The target is a DUF5615 domain-containing protein from Halobacteriaceae. Its binding site combines a loop bearing a tryptophan among charged residues with a hydrophobic patch formed by helix and strand side chains.

Target sequence: MVSSDMPPSEEAREIFTDLGYEVTGDAENSFRAAREWKEIDVLAVTDDVRTDEGDRMRCFVTWNDHVDRLERVLAAEEHGAEWAVIGVAEDGDYEVARAPPTA

The binder is a nanobody (VHH) of 122 residues, with this starting sequence: QWQLVESGGGLVQAGGSLRLSCTASGFTVSNYAMGWYRQTAGNEREWVAFITSDGSIYYADSVKGRFTISRDNAKNTVYLQMNSLKPEDTAVYYCATFPITPKAFLKNDLYWGQGTPVTVSS

Predicted starting complex, target first:
């Protein structure tokens, strides 16, 4: 398992591929995931993230021990679109920590 | 418990129109992404149109400009207005939504009704 200083970029690609998304893009720590009507910008991050305005949902993927901080940072920022957070364990297991609200 | 009941399907000539209805019980439609899939014999279900809780609307390219999705919150109902129908629109149409869990949206785990058949004759 890579150190927590490296964002989980390969893990994020594997997660979305396993979920049936078409994964595109050649950036090191970001990609587009598409399935049916859903198009998601996925960003693998560790400590710092700045959100840009956009029309598309963003999913931030980080290591489990960074999830709480990331959620607090993202919750304090204004977003133009829905957002989600996935936490990844060192063994590659993952949990959806936050997803767009349903109520 | 959640229930989705589709209605409005039937036989229609090419060029005609139909309006499908989907009435939900057990949950409030405006709190979820709601929409329509369709399935022809021997094929996977394909998405048609969706409306999100915040009101964003999406259409498959094959129906864009001909179909309109809408929502009536007072009746807890989602509609699909289908105009300029073509024989290739023949399918069973399913109303669908995502369950409450955070993972359901990302996993595309859908809850759906029993479907309403639509036949478009040439």
């Amino acid at each position: 398992m890579v150190s927590s200083d490296m964002p989980p970029s390969e893990e994020a690609r594997e997660i979305f591929t396993d979920l049936g998304y078409e994964v595109t893009g050649d950036a090191e720590n970001s990609f587009r995931a598409a399935r049916e009507w859903k198009e998601i910008d996925v960003l693998a991050v560790t400590d710092d993230v700045r959100t840009d305005e956009g029309d598309r949902m963003r999913c931030f993927v980080t290591w489990n021990d960074h999830v709480d901080r990331l959620e607090r940072v993202l919750a304090a920022e204004e977003h133009g679109a829905e957002w989600a957070v996935i936490g990844v364990a060192e063994d590659g297991d993952y949990e959806v920590a936050r997803a767009p609200p349903t109520a | 418990q959640w229930q989705l009941v589709e209605s409005g399907g039937g036989l229609v000539q090419a060029g005609g129109s139909l309006r499908l209805s989907c009435t939900a019980s057990g949950f409030t439609v405006s709190n979820y992404a709601m929409g329509w899939y369709r399935q022809t014999a021997g094929n996977e279900r394909e998405w048609v149109a969706f409306i999100t809780s915040d009101g964003s609307i999406y259409y498959a390219d094959s129906v864009k400009g001909r179909f309109t999705i809408s929502r009536d919150n007072a009746k807890n109902t989602v509609y699909l207005q289908m105009n300029s129908l073509k024989p290739e629109d023949t399918a069973v149409y399913y109303c669908a939504t995502f369950p409450i869990t955070p993972k359901a949206f990302l996993k595309n785990d859908l809850y759906w009704g029993q479907g309403t058949p639509v036949t478009v004759s040439s």

All structures and outcomes here are computed predictions, so real binding may differ. Residues are numbered sequentially along each chain, without an antibody numbering scheme. Each step makes one substitution in the working design, the best variant so far, and is compared with it.

What does I100P do in the binder's CDR3?

Result: The variant is superior by the score and becomes the working design. Neither isoleucine nor proline makes a lasting contact with the target here, so contacts do not explain the gain. Proline restricts the backbone and may help hold the loop in a useful shape.

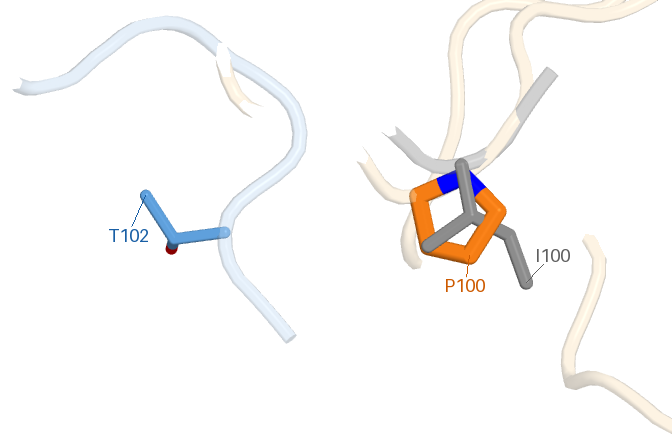
I100P is shown near target T102, with the old side chain gray, the new one orange and the target blue. Each close-up shows one of several predicted models, with close polar atoms joined by dashes; a bond that most other predictions lack is treated as absent in the text.

How does F50K in CDR2 fare?

Result: By the score it is far inferior, and F50 stays. The phenylalanine rests against target W37, whereas the lysine variant cannot be placed reliably on the target. A flexible, charged side chain is probably a poor replacement for a ring beside this tryptophan.

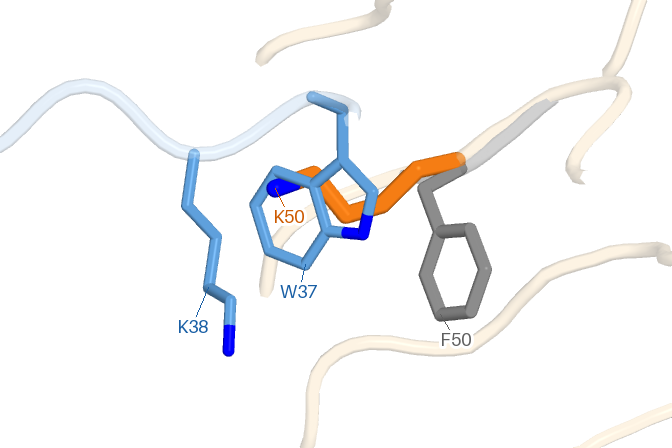
F50K is laid onto the earlier pose, beside target W37 and K38.

What follows from N31Q in CDR1?

Result: The two designs are about level, so N31 remains. Both amides only graze target P101, which suggests that an extra methylene has little to offer at this edge of the interface.

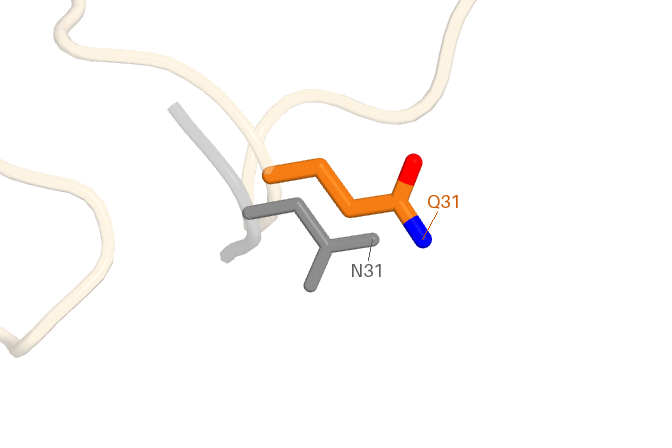
N31Q is shown with no target residue near enough to draw.

What happens with L106Y in CDR3?

Result: This variant is far inferior by the score and is set aside. Leucine nestles against target F16, I86, V96 and A99 and makes a backbone hydrogen bond with Y21. With tyrosine, no dependable pose emerges, perhaps because the larger, hydroxyl-tipped ring does not fit that hydrophobic patch.

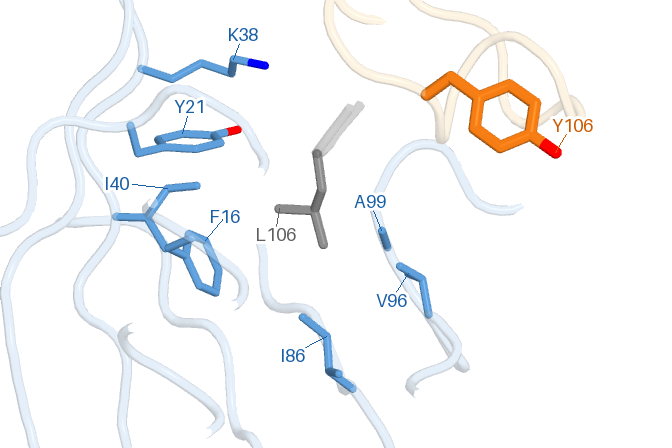
L106Y is overlaid on the earlier pose, among target residues including F16, Y21, I86, V96 and A99.

How does P102I in CDR3 compare?

Result: The score is essentially unchanged, and the binder keeps P102. Proline lies against target V96, while isoleucine meets A84 instead. Elsewhere, binder Y32 loses target P101, binder L106 loses target I86, and binder N108 loses its hydrogen bond to target E36. The new packing may offset these losses.

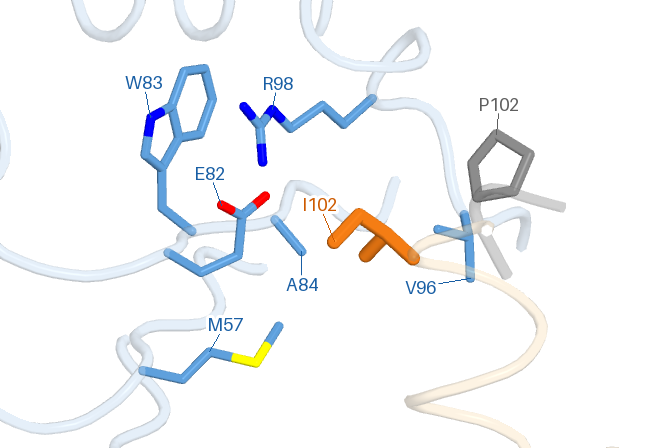
P102I is shown near target A84 and V96, with the old binder laid onto the new pose.

What is the effect of K103W in CDR3?

Result: It roughly ties with the working design and is not adopted. Lysine forms a salt bridge with target E95 and touches V96. Tryptophan gives up the charge pair but lies along Y94, E95 and V96, which may be an even trade.

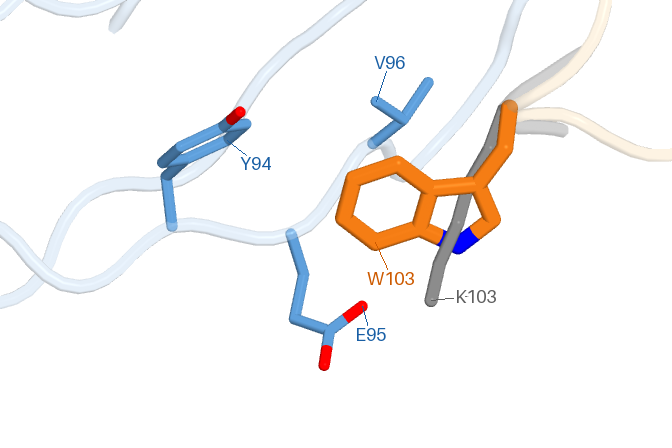
K103W appears beside target Y94, E95 and V96.

Where does F105Q in CDR3 leave the design?

Result: It is far inferior by the score, so F105 is retained. The ring sits among target W37, K38, M57 and P100, and the residue makes a backbone hydrogen bond with K38. The glutamine variant has no trustworthy placement, suggesting that a polar amide cannot replace this broad nonpolar contact.

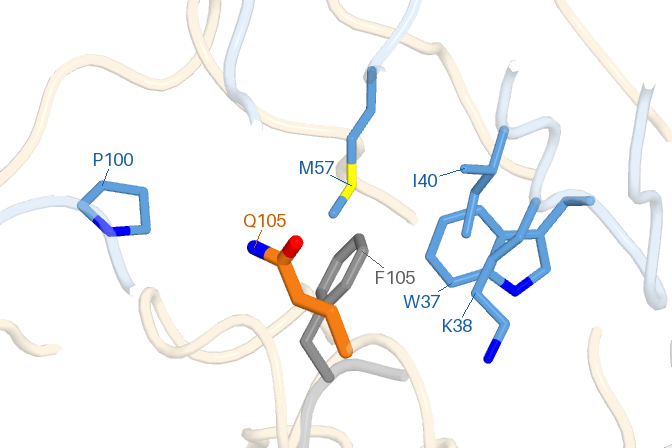
F105Q is shown with target W37, K38, I40, M57 and P100.

What comes of K107I in CDR3?

Result: Isoleucine is inferior by the score, and K107 stays. Both side chains lean on L19 in a target helix, so the contacts leave the difference unexplained. Lysine's flexibility or charge may suit the position better than a branched hydrocarbon.

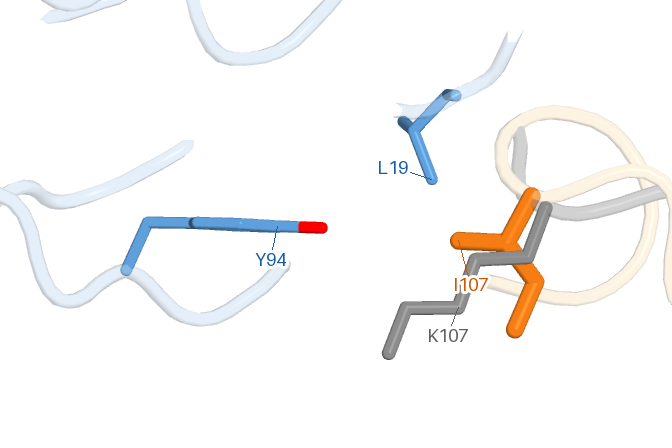
K107I is drawn next to target L19 and Y94.

How does the design respond to K103D in CDR3?

Result: By the score it is superior, and D103 joins P100 in the working design. Aspartate keeps the contact with target V96 and loses the salt bridge to E95. That bridge appears dispensable, as K103W also suggests, but the contacts do not reveal why an acidic residue is preferred.

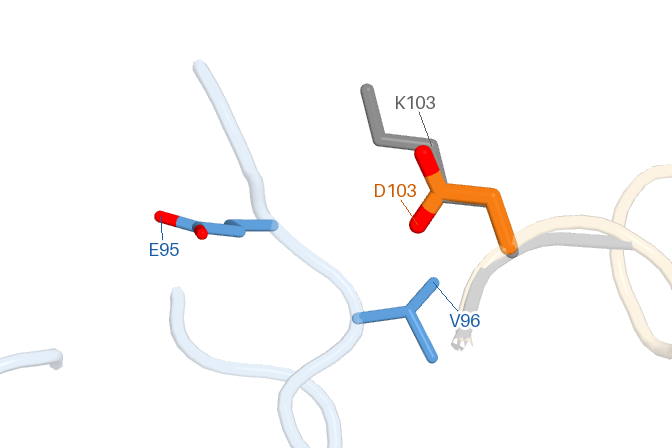
K103D is shown with target E95 and V96.

What does Y32F change in CDR1?

Result: The outcome is about the same, and Y32 is kept. Either ring rests on target P101, so the tyrosine hydroxyl seems to contribute little.

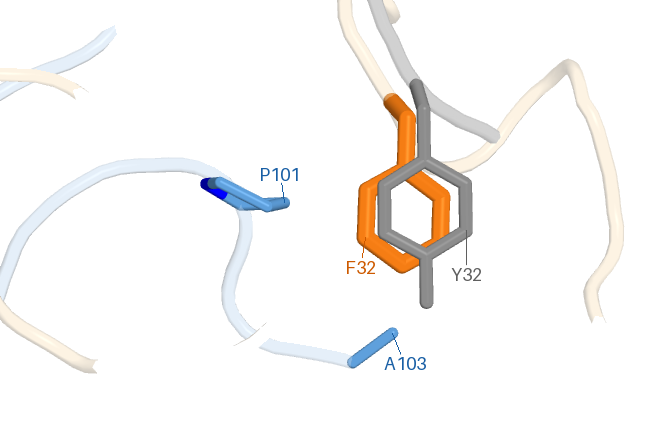
Y32F appears near target P101 and A103.

What does L106Y do now that the binder's CDR3 carries D103?

Result: It is again far inferior by the score, and L106 remains. The binder takes a different pose, in which tyrosine has no consistent target partner. Leucine's contacts with target F16, I86, V96 and A99 are gone, as is the backbone hydrogen bond with Y21. Both attempts point to a patch that accommodates tyrosine poorly.

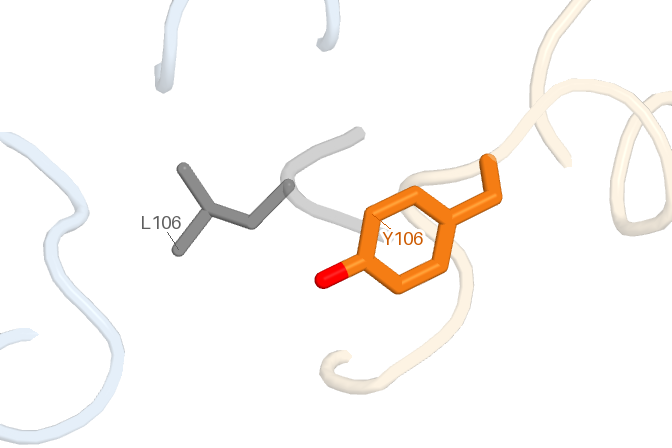
L106Y is shown with the old binder laid onto the new pose and no target residue close enough to draw.

How does D103F in CDR3 turn out?

Result: Phenylalanine is far inferior to aspartate by the score, so D103 stays. Both touch target V96, and the contacts do not account for the drop. Bulk alone is a doubtful explanation, since tryptophan ties with lysine here; losing some benefit peculiar to aspartate may be part of it.

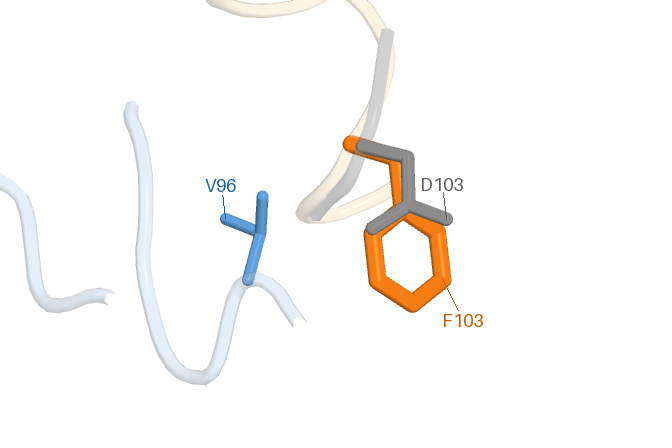
D103F is drawn beside target V96.

What happens when CDR1 takes A33V?

Result: The substitution is superior by the score and is carried forward with I100P+K103D. Alanine and valine both contact target W37. Valine's two extra methyl groups probably fill the space beside the indole ring more snugly.

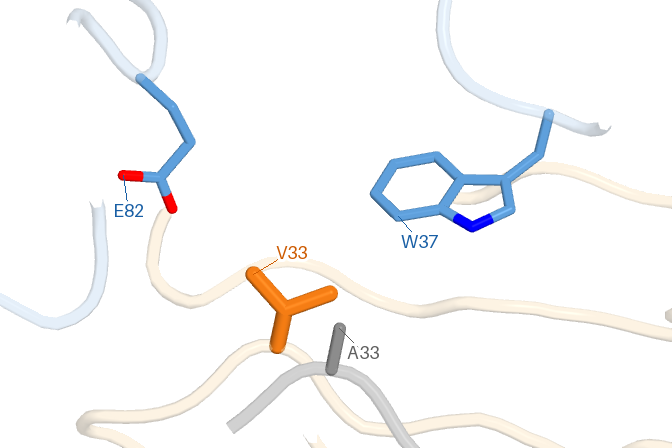
A33V is shown with target W37 and E82.

How does T52R in CDR2 compare?

Result: By the score, arginine is far inferior, and T52 is retained. Like threonine it touches target W37, and it adds a hydrogen bond to the backbone of target A103, while binder K107 gains target Y94. However, binder Y32 leaves target P101, and binder S53 loses its hydrogen bond to target E82. Binder D54 also moves away from the like charge of E82. The long side chain may unsettle its neighbors at a cost that exceeds these gains.

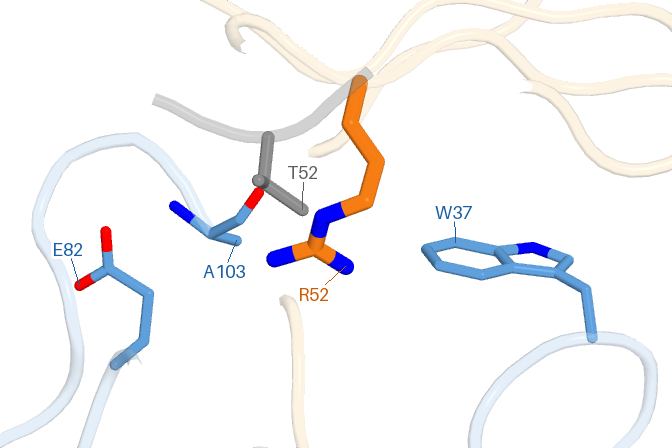
T52R appears among target W37, E82 and A103.

What is the effect of N108Y in CDR3?

Result: The variant is far inferior by the score, leaving N108 in place. Asparagine lies against target R35 and hydrogen bonds to E36 and K38. Tyrosine touches all three but makes neither bond, which probably explains the drop, even though binder D54 is no longer close to the like-charged target E82.

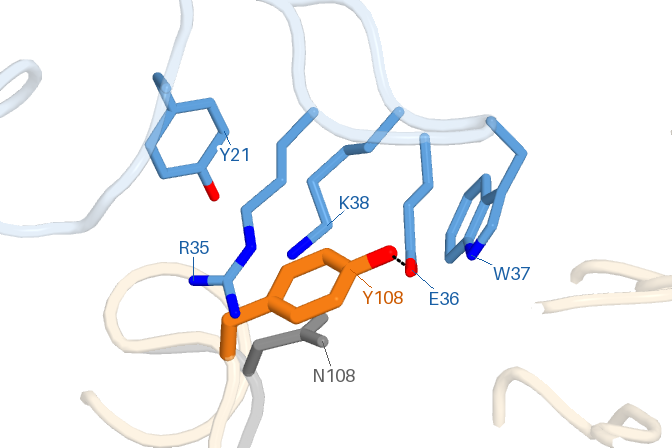
N108Y is shown with target Y21, R35, E36, W37 and K38.

What follows from Y58I in CDR2?

Result: Isoleucine proves far inferior by the score, and Y58 stays. Both residues reach target W37, but the variant loses the contact between binder T52 and that tryptophan. The flat tyrosine ring may help organize the packing around W37 in a way a branched chain cannot.

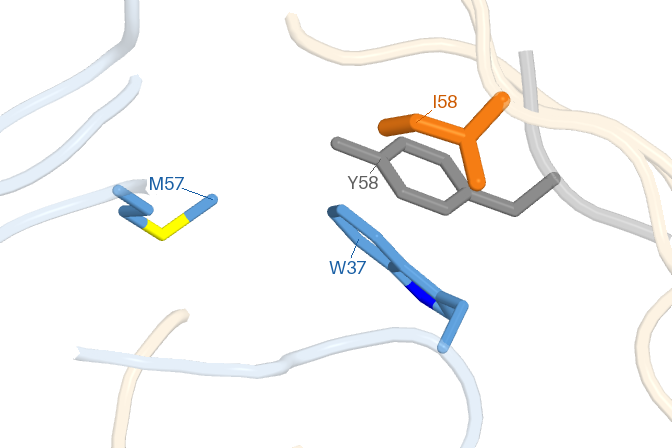
Y58I is drawn near target W37 and M57.

How does F105Y in CDR3 fare?

Result: It is far inferior by the score and is not kept. Tyrosine preserves the contacts with target W37, K38, M57 and P100 and the backbone hydrogen bond with K38, so these give no explanation. Burying a hydroxyl may be costly, consistent with the outcome for polar glutamine here.

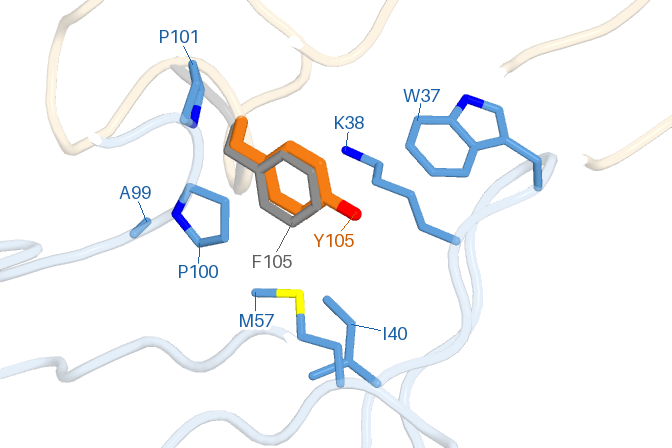
F105Y appears among target residues including W37, K38, M57 and P100.

What does F98M do in CDR3?

Result: By the score, methionine is far inferior, so F98 remains. Phenylalanine presses against target W37, whereas methionine only brushes W37 and K38. Binder Y32 also loses target P101, and binder S53 its hydrogen bond to target E82. The rigid ring probably supports neighboring contacts as well as its own.

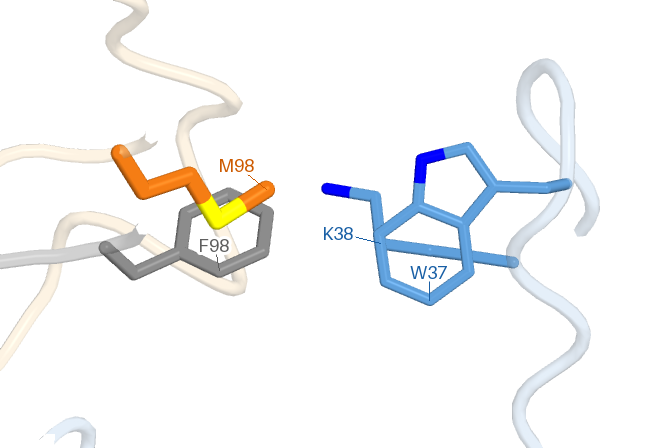
F98M is shown beside target W37 and K38.

The best design of the series carries I100P+K103D+A33V. It is far superior to the start by the score, and its interface is predicted with confidence.

Final sequence: QWQLVESGGGLVQAGGSLRLSCTASGFTVSNYVMGWYRQTAGNEREWVAFITSDGSIYYADSVKGRFTISRDNAKNTVYLQMNSLKPEDTAVYYCATFPPTPDAFLKNDLYWGQGTPVTVSS

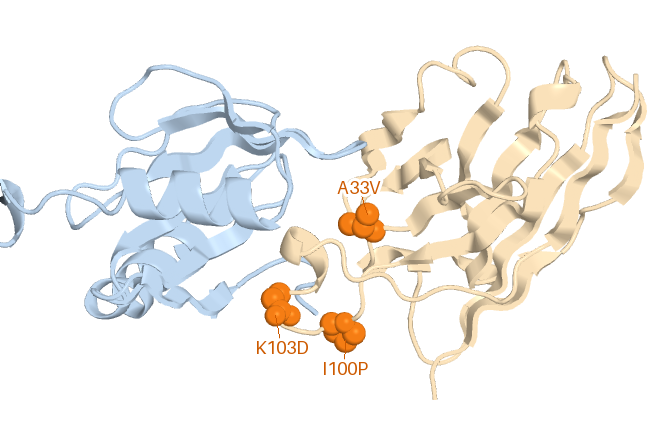
The final complex is shown with the target pale blue, the binder pale orange and the side chains that differ from the start as orange spheres.

For this target, the predictions favor a binder that closely surrounds target W37. Binder W47, F50, Y58, F98 and F105 supply aromatic rings, while V33 and T52 supply compact side chains, with valine preferred to alanine at 33. A second anchor is binder L106, whose aliphatic side chain meets target F16, I86 and V96. Hydrogen bonds complete the interface, from binder N108 to target E36 and K38, from the binder's framework Y37 to target E36, and from binder S53 to target E82.

Within the binder's CDR3, the predictions also favor proline at 100, aspartate at 103 and lysine at 107, for reasons the contacts leave open. Positions 31, 32 and 102 tolerate the substitutions tried. For predicted binding, the changes to avoid are long, positively charged side chains at 50 or 52, loss of the rings at 58 or 98, polar groups at 105, phenylalanine at 103, and tyrosine at 106 or 108.